A binder at this site on the monkeypox virus protein OPG091 had to cover exposed hydrocarbon while accommodating the charges around it. The surface combined a leucine-rich patch on strands and a loop, a partly nonpolar helix face, and acidic and basic side chains that would be costly to bury without partners.

Target sequence: MDPVNFIKTYAPRGSIIFINYAMSLTSHLNPSIEKHVGIYYGTLLSEHLVVESTYRKGVRIVPLDRFFEGYLSAKVYMLENIQVMKIAADMSLTLLGIPYGFGHDRMYCFKLVAECYKNAGIDTSSKRILGKDIFLSQNFTDDNRWIKIYDSNNLTFWQIDYLKG

Starting nanobody (VHH): EVQLVESGGGLVQPGRSLTLSCAASGFTSGPNYMGWYRQAPGKQRELVAAIVNGRPIYADSVKGRFTISRDNAKNSIYLQMNSLRPEDTALYYCALLNKDDDDDDDYFKLYWGQGTQVTVSS

Structures and outcomes alike were computed, not measured, so every change in binding was a prediction. Numbering ran sequentially along each chain, without an antibody scheme. All replacements were in the binder, and each variant was compared with the parent, the best design up to that point.

The first variant was Asn53→Tyr + Asp106→Glu. Asn53 in CDR2 had hydrogen-bonded to target Tyr41, and Asp106 in CDR3 had formed salt bridges with target Lys57 and Arg60. Predicted binding against the parent: far worse. No reliable pose emerged. A bulky ring may have displaced the hydrogen bond, or the longer acid may have misaligned the salt bridges, but the effects could not be separated.

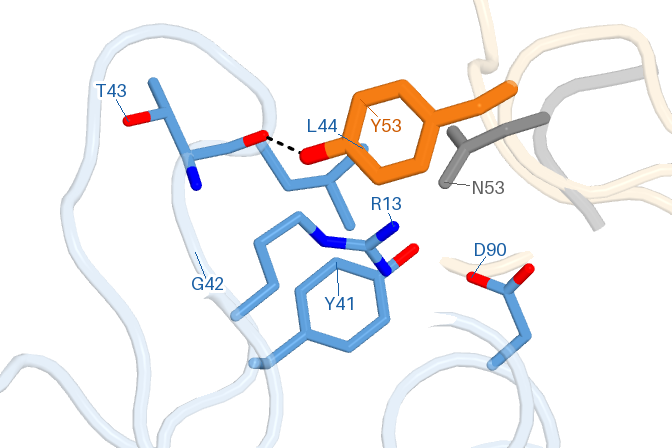
Asn53→Tyr, with the old side chain in gray, the new one in orange, and target residues including Tyr41, Leu44 and Asp90 in blue. Each close-up shows one of several predicted models, with close polar atoms joined by dashes; the text follows the consensus of the predictions, so the two can differ.

Tyr33→Trp + Asp105→Tyr changed a CDR1 ring that lay against target Leu93 and Thr94, and a CDR3 residue with a backbone hydrogen bond to target Arg60. This variant was predicted to bind far worse. Its placement was uncertain, and either enlarged side chain could have crowded the interface.

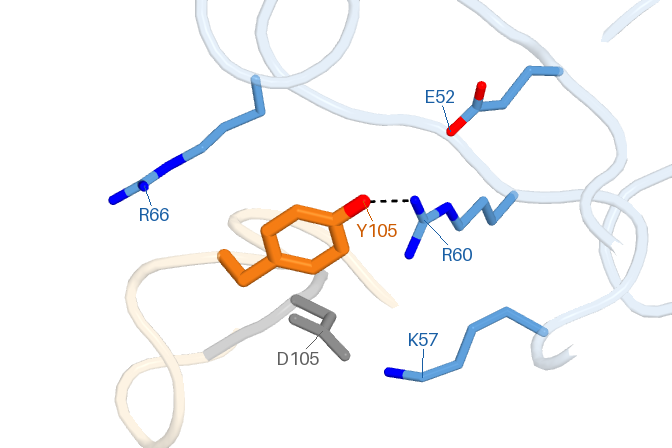
Binder Asp105→Tyr with target Glu52, Lys57, Arg60 and Arg66.

Leu110→Tyr altered the CDR3 residue resting on target Leu96. When it was modeled, the complex was greatly destabilized and had no dependable geometry. The leucine pairing probably left little room for a longer, rigid side chain with a polar tip.

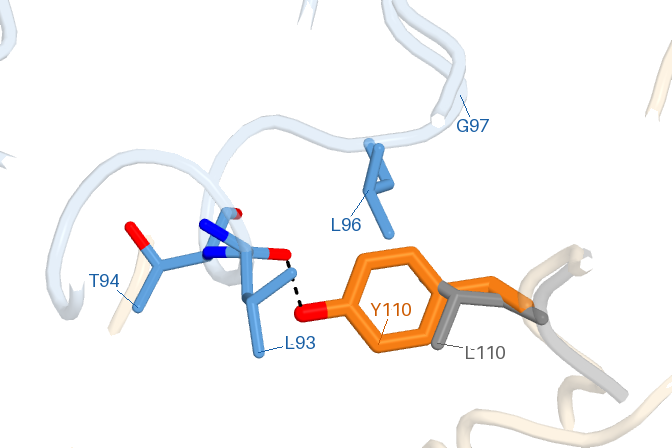
Leu110→Tyr with target Leu93, Thr94, Leu96 and Gly97.

Asn53→Asp put an acid of similar shape in place of the amide bonded to target Tyr41. Against the parent, the prediction was worse. New contacts could not be assigned, but aspartate lacked the amide's hydrogen-bond donor and may have been repelled by nearby target Asp90.

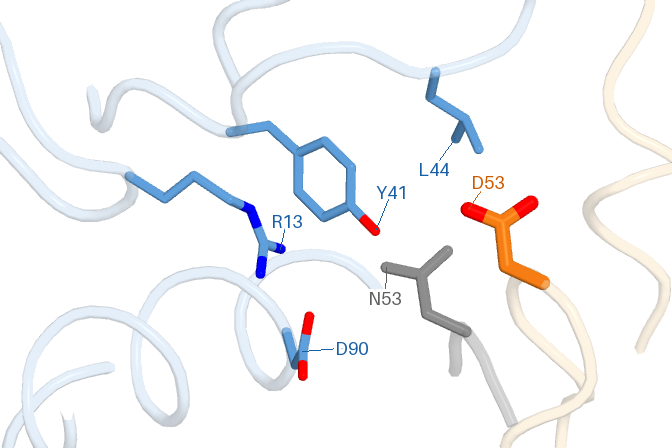
Asn53→Asp with target Arg13, Tyr41, Leu44 and Asp90.

Ser29→Phe + Asn53→Gly enlarged a CDR1 residue that grazed target Leu45 and removed the side chain bonded to target Tyr41. The prediction was that it probably bound less well. Phe29 settled against Leu45, while Gly53 had no lasting contact. Binder Val52 and Arg55 gained packing, and binder Tyr33 and Leu97 lost some. Loss of the amide plausibly outweighed the gains, although this pair did not isolate it.

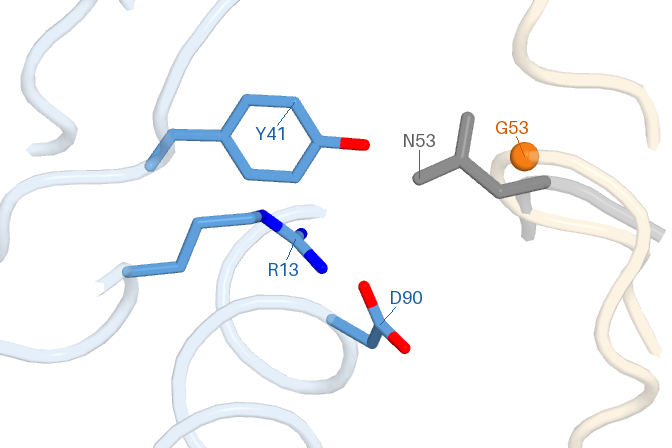
Asn53→Gly with target Arg13, Tyr41 and Asp90.

Phe108→Met replaced the CDR3 ring that covered target Leu44 and Leu49. In the model, the complex was destabilized, leaving no trustworthy pose. Methionine was still nonpolar, which suggested that this patch favored a broad, rigid surface over a flexible chain.

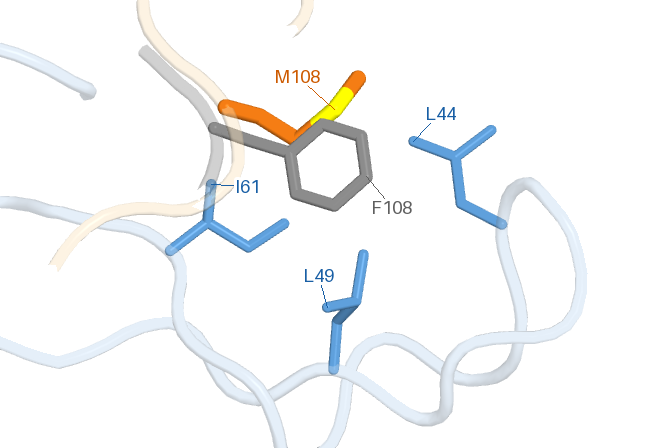
Phe108→Met with target Leu44, Leu49 and Ile61.

Asp106→Trp exchanged the acid paired with target Lys57 and Arg60 for a large aromatic group. Computed binding relative to the parent: worse. The binder could not be placed with confidence. Lost charge pairing or added bulk may have been responsible.

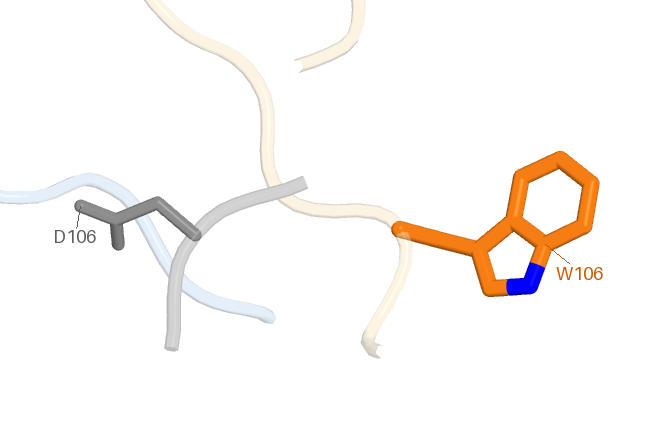
Asp106→Trp, with the parent laid onto the variant's pose.

Phe108→Trp enlarged the ring lying on target Leu44 and Leu49. This variant was predicted to bind better, and it became the parent. Trp108 kept both contacts, reached target Leu45 and Ile61, and hydrogen-bonded to target Glu47. Salt bridges also appeared from binder Lys99 to target Glu47 and from binder Asp105 to target Lys57. Consistent with the methionine result, the indole probably helped by covering more of the patch, while also offering an NH to its polar edge.

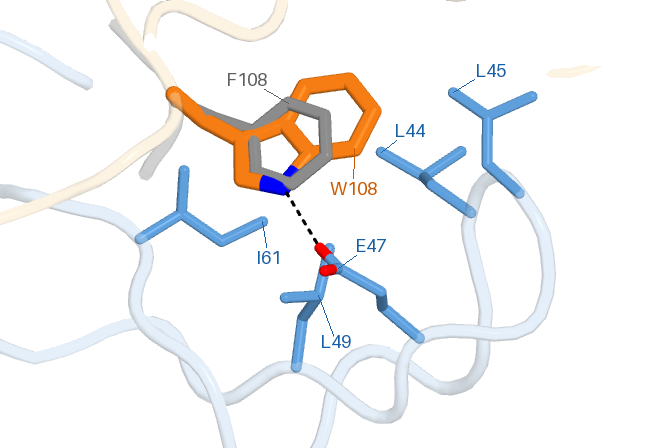
Phe108→Trp with target Leu44, Leu45, Glu47, Leu49 and Ile61.

Ala50→Ser added a hydroxyl at a CDR2 position with no persistent target contact. When it was modeled, the stability of the complex was essentially unaffected, and the parent was retained. Ser50 only brushed target Thr94, apparently too lightly to matter.

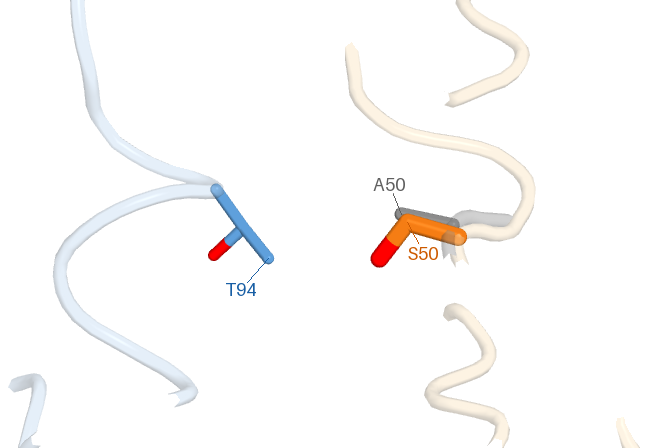
Ala50→Ser with target Thr94.

Ser29→Phe + Ile57→Phe changed the serine, which by then lay against target Leu45, and a CDR2 residue on target Met91 and Thr94. Predicted binding was about equivalent to the parent's, so the pair was not kept. Phe29 touched target Leu44 and Leu45, and Phe57 extended to target Asp90 and Asn119. Binder framework residues Tyr37 and Leu47 lost their hold on target Thr94, however, and such losses may have offset the added packing.

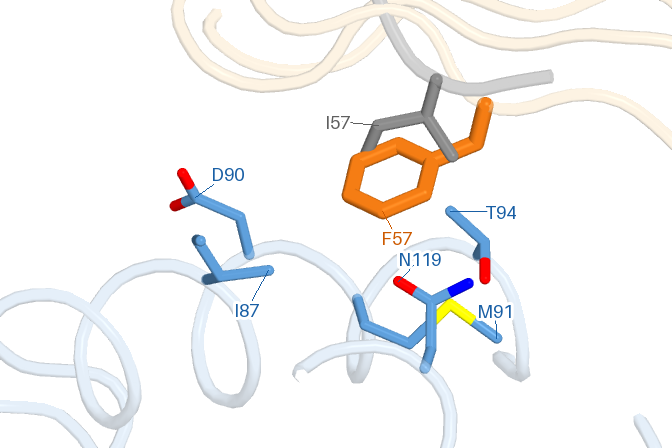
Ile57→Phe in the paired variant, with target Ile87, Asp90, Met91, Thr94 and Asn119.

Tyr33→His changed the ring against target Leu93 and Thr94. Here the expected binding was far weaker, and the pose was unreliable. A smaller, more polar ring was probably a poor match for this largely nonpolar part of the helix.

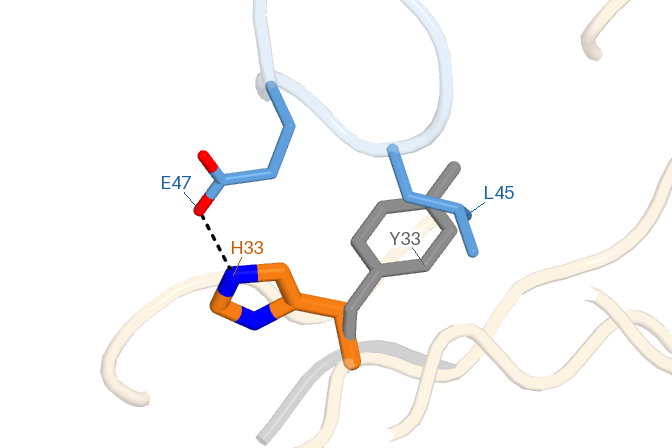
Tyr33→His with target Leu45 and Glu47, the parent laid onto the variant's pose.

Ile57→Phe was then made alone, at the contact with target Met91 and Thr94. The modeled complex was stabilized, and Phe57 joined Trp108 in the parent. The ring kept both contacts and added target Asp90. Binder Arg55 gained packing against target Ile87 and binder Asp106 paired with target Lys57, although a few contacts, including the hydrogen bond from binder Tyr37, were lost. Broader coverage of the helix was the likely benefit, and the comparison suggested that Phe29 had canceled it earlier.

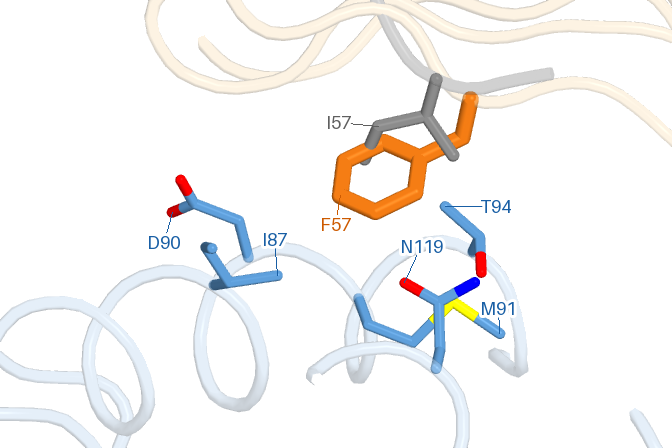
Ile57→Phe alone, with target Ile87, Asp90, Met91, Thr94 and Asn119.

Asn32→Tyr + Tyr33→Met changed neighbors in CDR1, the first touching target Leu44 and the second target Leu93 and Thr94. Prediction against the parent: better, and both were carried forward. Tyr32 stayed on Leu44, while Met33 only skimmed Leu93 and Thr94. Binder Tyr37 regained its hydrogen bond to the backbone of target Thr94, and binder Gln44 again met target Asp105. Tyrosine may have covered the leucine more fully, and flexible, nonpolar methionine may have let the framework settle without introducing histidine's polarity. Neither replacement was tested alone.

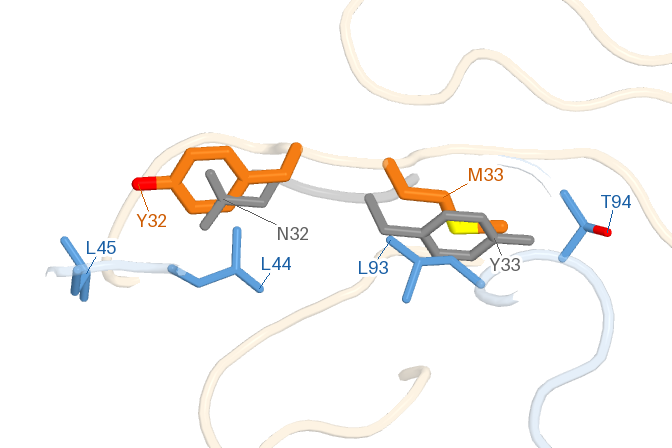
Asn32→Tyr + Tyr33→Met with target Leu44, Leu45, Leu93 and Thr94.

Ser29→Phe + Asp104→Pro replaced the serine on target Leu45 and a CDR3 acid in marginal contact with target Arg66. This variant was predicted to bind about as well as the parent and was not adopted. Phe29 remained on Leu45, Pro104 made no consistent contact, and binder Asp106 came close to the like charge of target Glu47. Small gains and losses may have balanced.

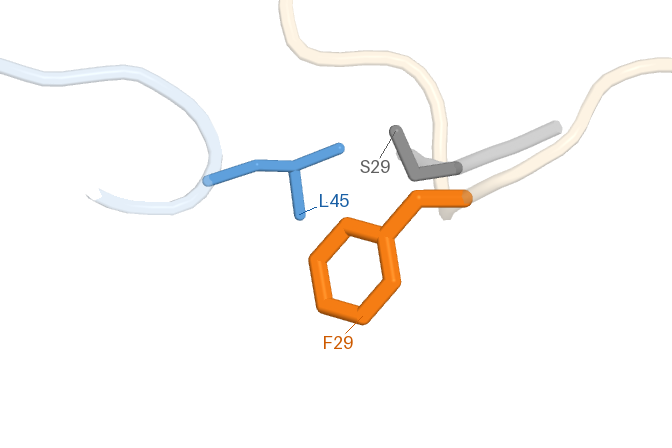
Ser29→Phe with target Leu45.

The best design overall carried Asn32→Tyr + Tyr33→Met + Ile57→Phe + Phe108→Trp. It had a confidently modeled interface and was predicted to bind far better than the starting nanobody.

Final sequence: EVQLVESGGGLVQPGRSLTLSCAASGFTSGPYMMGWYRQAPGKQRELVAAIVNGRPFYADSVKGRFTISRDNAKNSIYLQMNSLRPEDTALYYCALLNKDDDDDDDYWKLYWGQGTQVTVSS

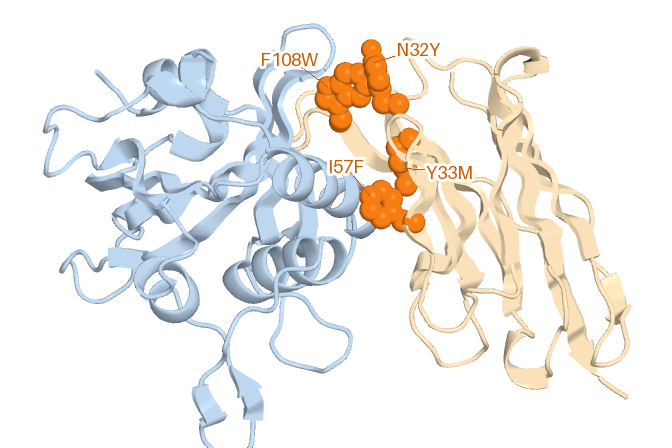
The final complex, with the target in pale blue, the binder in pale orange, and side chains that differ from the start as orange spheres.

The predictions favored broad aromatic side chains on both nonpolar surfaces: binder Trp108 on target Leu44, Leu45 and Leu49, and binder Phe57 on the target helix around Met91 and Thr94. Binder Tyr32 and Met33 were favored as a pair. The preferred design also kept aliphatic Leu110 against target Leu96, the Asn53 amide bonded to target Tyr41 and Asp90, and Arg55 paired with that same acid. The predictions argued against histidine at binder position 33, methionine at 108, tyrosine at 110, and giving up the amide at 53. They also disfavored tryptophan at 106, even though the acidic stretch of CDR3 was not among the final contacts. Added bulk was useful only at particular positions, and no variant with phenylalanine at 29 improved on its parent.